Target, bacterial arginine deiminase: METSYVKSATGELKQVLLCSPTYLNLSPINKIAEDWLEKGEKIDQQKCLNEHQQLIDIYEQNGINVEVLTPTENLSSQVFARDFGFNIKEGYVLGRFKEKIRHAESLLYAEKLAELGVPIIATCHEGVLEGGDFWQLDEKTLAIGTLQRSDEKGIQSIREQLEPLGYTIIAVNSKPEYLHLDMIFNIVGEKTAVTYYDGLPQEFKDYLDETGYDLIKIEEEGVFKHFCNLQALGNKRIISLSANTAVNAQLRERGFTVFELHSTEILKTGGGPHCMTFPLERH

Starting binder, a 64-residue minibinder: DFEKRVQMYFIVYETYVNYYKEEAENNDDLSDDDIEDNQRHLSYFLTLLPKEFLKFLIDWAKSQ

Predicted structure:
Amino acid sequence: METSYVKSATGELKQVLLCSPTYLNLSPINKIAEDWLEKGEKIDQQKCLNEHQQLIDIYEQNGINVEVLTPTENLSSQVFARDFGFNIKEGYVLGRFKEKIRHAESLLYAEKLAELGVPIIATCHEGVLEGGDFWQLDEKTLAIGTLQRSDEKGIQSIREQLEPLGYTIIAVNSKPEYLHLDMIFNIVGEKTAVTYYDGLPQEFKDYLDETGYDLIKIEEEGVFKHFCNLQALGNKRIISLSANTAVNAQLRERGFTVFELHSTEILKTGGGPHCMTFPLERH
Amino acid sequence: DFEKRVQMYFIVYETYVNYYKEEAENNDDLSDDDIEDNQRHLSYFLTLLPKEFLKFLIDWAKSQ
Repeated sequence: METSYVKSATGELKQVLLCSPTYLNLSPINKIAEDWLEKGEKIDQQKCLNEHQQLIDIYEQNGINVEVLTPTENLSSQVFARDFGFNIKEGYVLGRFKEKIRHAESLLYAEKLAELGVPIIATCHEGVLEGGDFWQLDEKTLAIGTLQRSDEKGIQSIREQLEPLGYTIIAVNSKPEYLHLDMIFNIVGEKTAVTYYDGLPQEFKDYLDETGYDLIKIEEEGVFKHFCNLQALGNKRIISLSANTAVNAQLRERGFTVFELHSTEILKTGGGPHCMTFPLERH
Repeated sequence: DFEKRVQMYFIVYETYVNYYKEEAENNDDLSDDDIEDNQRHLSYFLTLLPKEFLKFLIDWAKSQ
């Protein structure tokens, strides 16, 4: 009860949960992976393992503890540890996956979190809710994207359970083809975000402007190149794709230290460093 | 802590049993093949459980 897990989007990251990409493969559950499947592409397992080790190395070099879930055969998307739920101050919210091939991941992640002593504090028992749609805007305000993988029923299911803890949840709607909110919006630092701004609903644009966010904007084609798929470490340290050159330059201009991840193979399956990371502890 | 683990398994299993029930209630076009596929997903879920918890989940499911 006295343990605090994740208190902000951008505070100092102390511990993360990842899952090895041993069984990662293309599945027809997102646009990027579908396009590669149509071309007959196969995923190179060793290249994925090397890319994922690069991510682990960046965390460890920054003094961040890494827990790694051993992957289960036949779970082709398990590397994307972001999505089964989200962690906040009191414990974690267990989501409910839209895509049936991901349903069993909830068990394995819930089992791992139980081993780590992280309590379930709410469960999505109606609709769908995935962690890639989640952002913490401030101490008590949560944003959940309603694109493809979370819906209003899922949000309402969670809202009823989190309101007694003082949380307010706002829905952030956008086009289903963008998949998750973290594909079009990423809080990278104190009132600083990388975003496809034109993809955000007007009410959320107004929120960002009124609260004084410094925005690094990408174009729509950058969404599908994962240019919003960054992972903040706190204290203006951030993981970003090496290919994200324009965003990386703008981050450095703002005083960020950018740790470049050279990843191409895992990205074919539809996710980058934010999608691969579930924060266990962030102050 | 055994009881908390059993509760966790029930929570996750019930979440997806209800998902498939909701799908069947809300989609008149669900085929026999779709229903069989849903059953395969739930059966796969059960193969991931320790055997001592499987009995509790089966008894729970029958009571629903």

The site combines a target helix, carrying H103, S106, L107 and E111, with neighbouring loops carrying R96 and T123. The binder's first helix lies across both, and its second approaches target K100, A104 and L107. All structures and binding effects here are computed, and none is measured. Each candidate mutates the baseline, the best binder so far.

## Candidate 1

When it comes to Y9L+Y19A, predicted binding gets much worse, and no reliable bound structure emerges. In the baseline, binder Y9 rests against target L107 and hydrogen-bonds to E111. Binder Y19 lies among target R96, K100, H103 and V128 and hydrogen-bonds to the K98 backbone. Both rings and both hydroxyls go at once, so either mutation could be responsible.

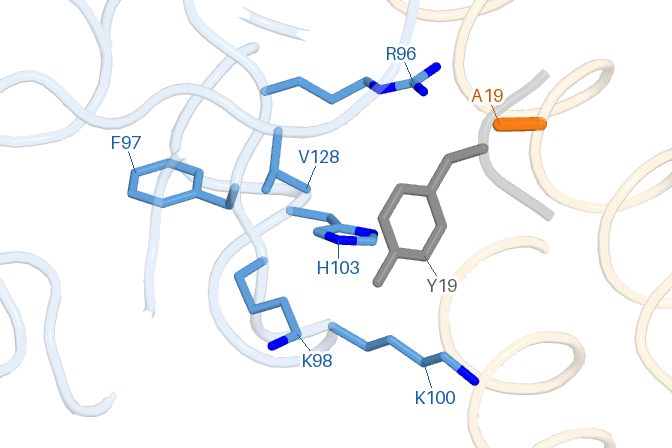
Y19A on the baseline's pose near target R96, K100 and H103, with the old side chain gray, the new one orange and target residues blue. The close-ups each come from a single predicted structure, whose polar contacts are dashed; only those that persist from model to model count as bonds in the text.

## Candidate 2

For T15Q+Y19F+E23K, computed binding is far lower. Binder Q15 adds hydrogen bonds to the backbone of target G95 and C124, while F19 gives up the K98 bond. Binder K23 loses the salt bridge to target K100, and Y20 loses its bond to H103. Placing a positive charge near K100 plausibly costs more than the new bonds repay.

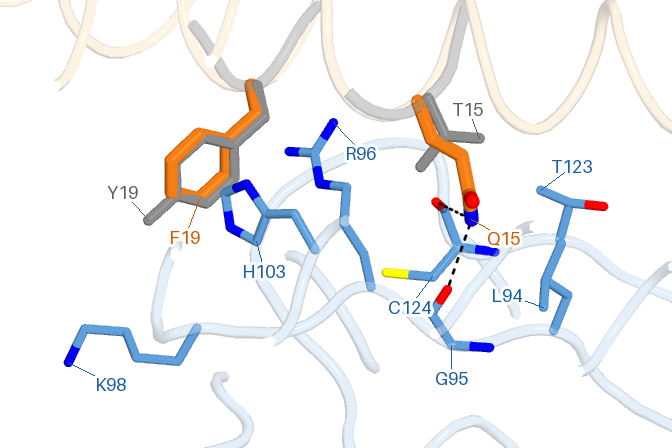
Y19F and T15Q, with target G95, R96, K98, H103 and C124.

## Candidate 3

Y9H+Y44W+F45N is expected to weaken the complex greatly. Binder H9 still hydrogen-bonds to target E111, but W44 loses the tyrosine's hold on target E73, L75 and A104. Binder N45 trades contact with target L107 for a backbone bond to A104. Stripping nonpolar cover from that leucine may contribute.

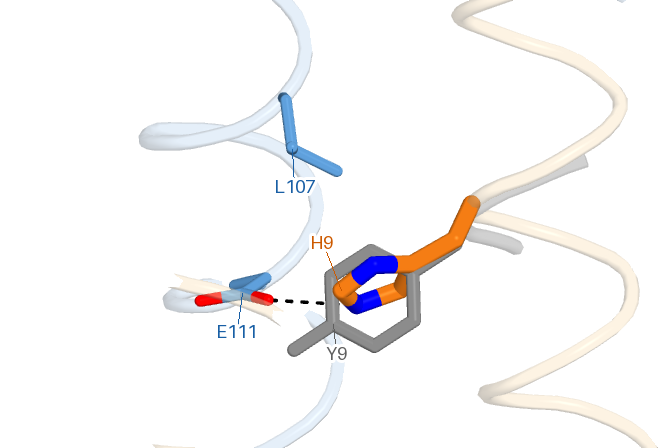
Y9H, with target L107 and E111.

## Candidate 4

Predicted affinity following Y9E+Y16W turns out much lower. Binder E9 puts a negative charge beside target E111, replacing a hydrogen bond with likely repulsion. The bulkier W16 bonds to the target H103 backbone but loses the tyrosine's bonds to S106 and the F97 backbone. Binder T15 also loses its backbone bond to target R96.

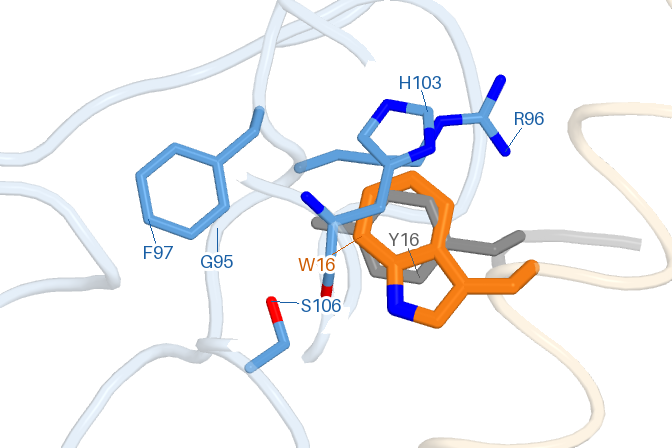
Y16W, with target R96, F97, H103 and S106.

## Candidate 5

The predicted binding call for V12Q+E22Q is a large loss. Binder V12 sits against target S106 and L107; glutamine reaches L94 and bonds to the L107 backbone, but brings an amide into largely nonpolar surroundings. Binder Q22 exchanges the salt bridge to target R96 for hydrogen bonds to R96 and E126, probably a poorer match for arginine.

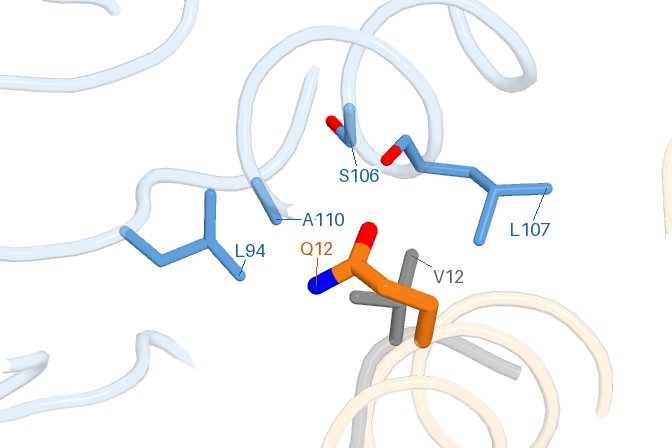
V12Q, with target L94, S106, L107 and A110.

## Candidate 6

With I11A+N18D+E23I, modelled binding gets worse. Binder A11 no longer reaches target T123, and D18, like the asparagine, only grazes R96. Binder I23 cannot pair with target K100, although binder D37 takes up a salt bridge there. The lost packing and the displaced charge pair are both plausible causes.

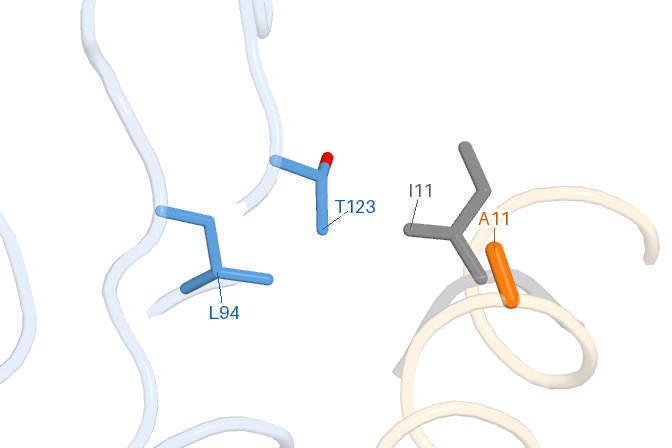
I11A, with target L94 and T123.

## Candidate 7

For Y19M+N26Q+H41M, predicted binding is lower. Binder M19 keeps target R96 and H103 but loses K100, V128 and the K98 bond, suggesting that a flexible chain fills this space less well than a ring. Binder Q26 just brushes target K153, and M41 exchanges I101 for H103. Binder Y9 also releases target E111.

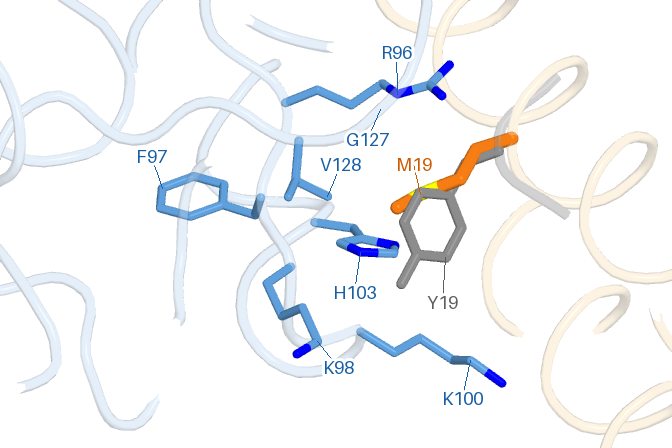
Y19M, with target R96, K98, K100, H103 and V128.

## Candidate 8

Y19F+N38D is expected to leave the complex about as stable as before. Binder F19 keeps the tyrosine's packing and loses only the bond to target K98. Binder D38 turns a hydrogen bond with target K100 into a salt bridge. Either the hydroxyl matters little or the new charge pair offsets its loss. The starting design remains the baseline.

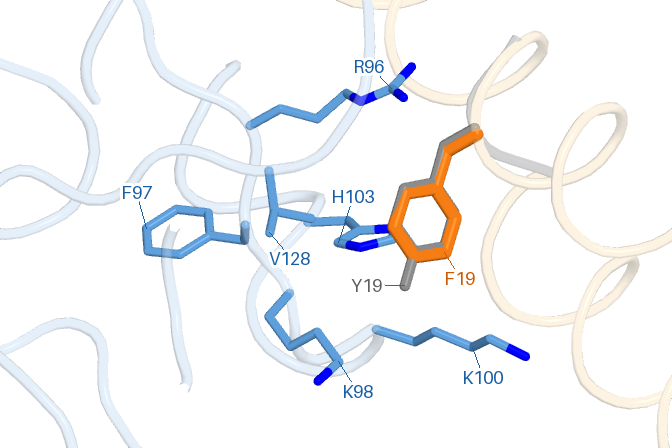
Y19F, with target R96, K98, K100, H103 and V128.

## Candidate 9

Computed affinity following Y13K+Y19F turns out higher. Binder position 13 has no stable target contact before or after, and F19 stays against target R96, K100 and H103. Binder M8 gains target L107 and F45 gains H103, while Y9 loses both L107 and E111. These contacts do not clearly explain the gain, though the hydroxyl at 19 appears dispensable. Both mutations enter the baseline.

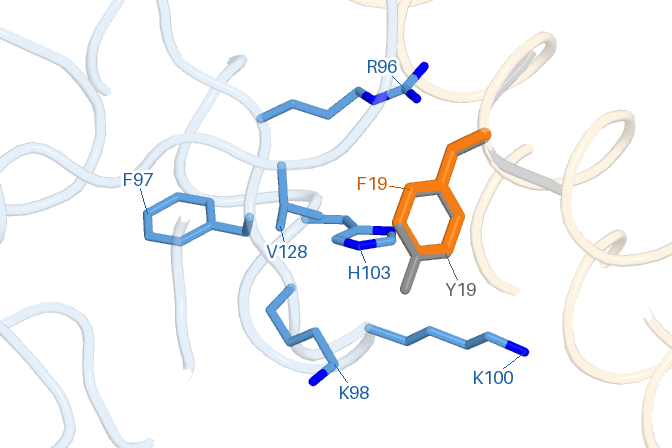
Y19F, with target R96, F97, K98, K100, H103 and V128.

## Candidate 10

The modelled binding call for V12I+E23D is a large loss. Binder I12 keeps target S106 and L107 and adds L94, and the shorter D23 still pairs with K100. Binder M8 and L48 slip off target L107 as Y9 returns to it. The contacts hardly account for so large a drop, but the fit may be sensitive to side-chain size.

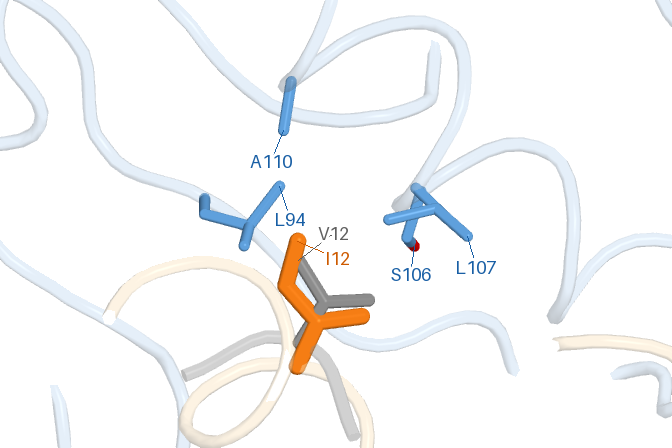
V12I, with target L94, S106, L107 and A110.

## Candidate 11

When it comes to V12N+F19L+N38F, predicted binding gets far worse, with no dependable placement of the binder. The mutations put a polar group beside target L107, remove the ring between R96 and H103, and take a hydrogen-bond partner from K100. Any of these could contribute.

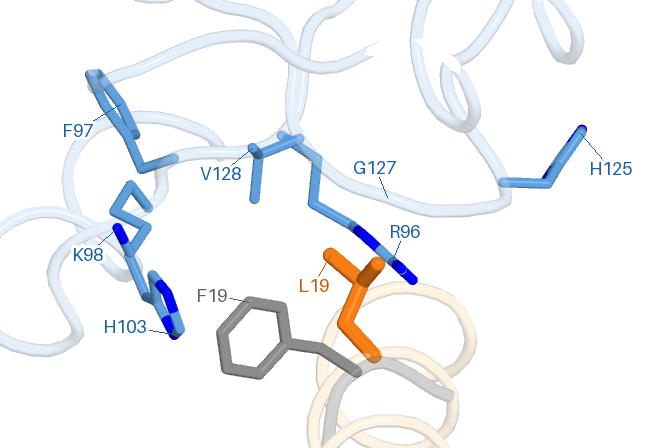
F19L on the baseline's pose, near target R96, H103 and V128.

## Candidate 12

For R5Y+I11Y+N18L, expected binding is much lower, and the model cannot settle on a complex. Binder R5 supplies the baseline's salt bridge to target E111, which tyrosine cannot replace. Binder Y11 may crowd target T123, where isoleucine fits, while position 18 has only marginal contact with R96 to lose.

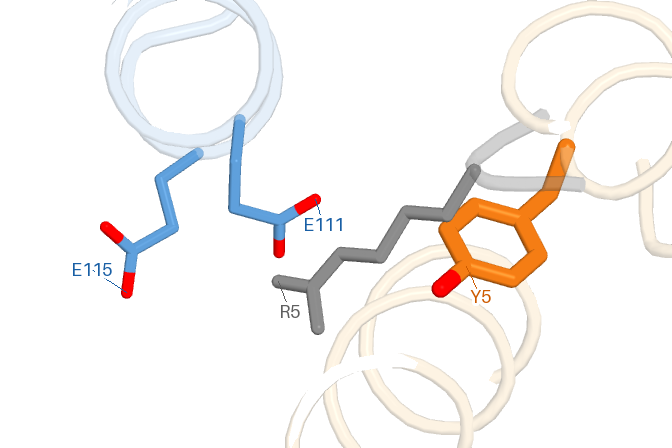
R5Y on the baseline's pose, near target E111 and E115.

## Candidate 13

T15I+I35K+H41S is expected to weaken the complex sharply. Binder I15 keeps the backbone bond to target R96 and reaches T123, but binder I11 loses T123 and M8 shifts from L107 and E111 to I120. Binder S41 still meets target K100, and position 35 stays off the interface. The larger residue at 15 may disturb its neighbours, though it is not tested alone.

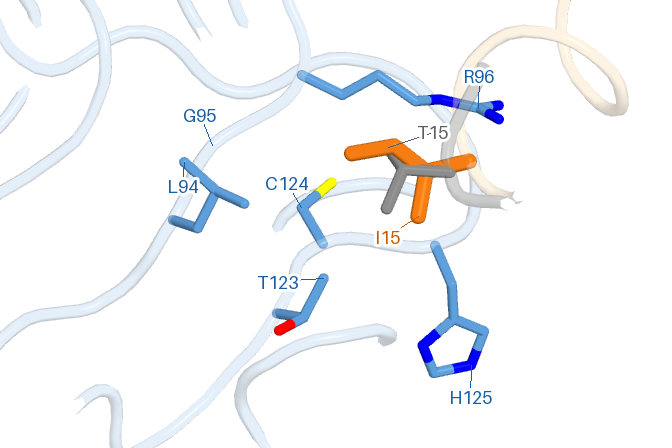
T15I, with target L94, R96 and T123.

## Candidate 14

Predicted affinity following M8L+Y20H+E22Y turns out far lower, and no trustworthy binding mode appears. In the baseline, binder M8 covers target L107, A110 and E111, Y20 lies along K100 and hydrogen-bonds to H103, and E22 pairs with R96. Shortening the first two side chains and removing the charge of the third probably loosens the first helix at several points.

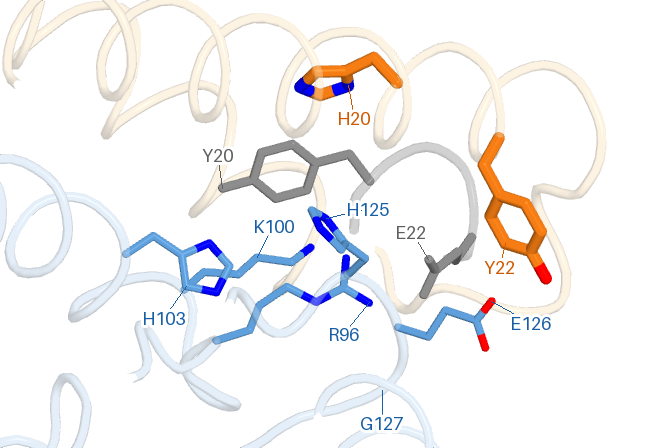
Y20H and E22Y on the baseline's pose, near target R96, K100 and H103.

## Candidate 15

The predicted binding call for H41S+P50K+E52R is a gain. Binder E52 has no lasting target contact, whereas R52 lies against target L107 and forms a salt bridge with E111. Binder R5 gives up that bridge and moves to target A114, while M8 exchanges L107 for I120. Binder S41 only skims target K100, and K50 stays clear of the target.

Arginine suits this spot, offering a long aliphatic stem to the leucine and a positive tip to the glutamate. It is the likeliest contributor, although replacing the proline could also steady the second helix. All three mutations are kept.

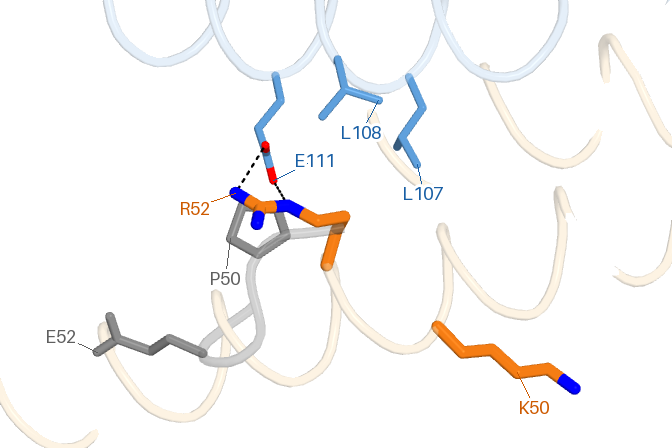
E52R and P50K, with the old binder laid onto the new pose near target L107, L108 and E111.

## What the target wants

Candidate 15 is the best design overall: DFEKRVQMYFIVKETYVNFYKEEAENNDDLSDDDIEDNQRSLSYFLTLLKKRFLKFLIDWAKSQ

It carries Y13K+Y19F+H41S+P50K+E52R and is predicted to bind far better than the start, with a confidently modelled interface.

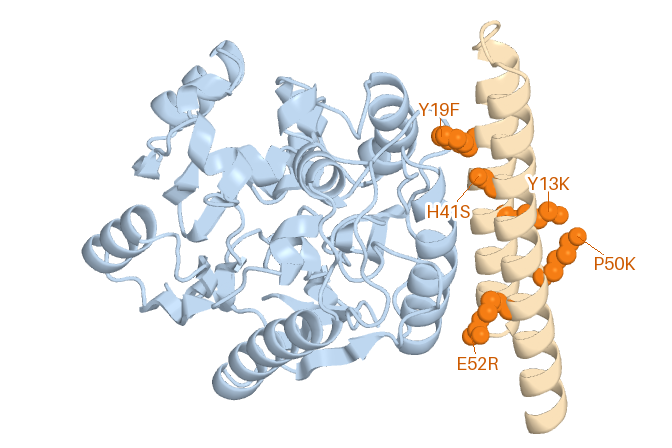
The final complex, with the target pale blue, the binder pale orange and side chains that differ from the start as orange spheres.

Every candidate combines mutations, so preferences at single positions are inferences. The predictions favor aromatic binder residues around target R96, K100 and H103: tyrosine at 16 to bond with S106 and the F97 backbone, a ring at 19 that needs no hydroxyl, and tyrosine at 20 to bond with H103. Binder T15 holds target R96 through a backbone bond, and glutamates at 22 and 23 pair with R96 and K100.

Along the target helix, they favor nonpolar cover for L107 from binder Y9, V12, L48 and L49, with F45 against H103 and A104. Target E111 is best met by a positive charge, supplied by binder R52, alongside a hydrogen bond from Y9. Binder M8 and I11 extend the packing to target I120 and T123.

The predictions argue against like charges facing target K100 or E111, non-aromatic residues at binder 19, and replacing the glutamates at 22 and 23. Larger or more polar residues at binder 12, and larger ones at 15 or 16, appear only in candidates with much weaker predicted binding, even when they add contacts.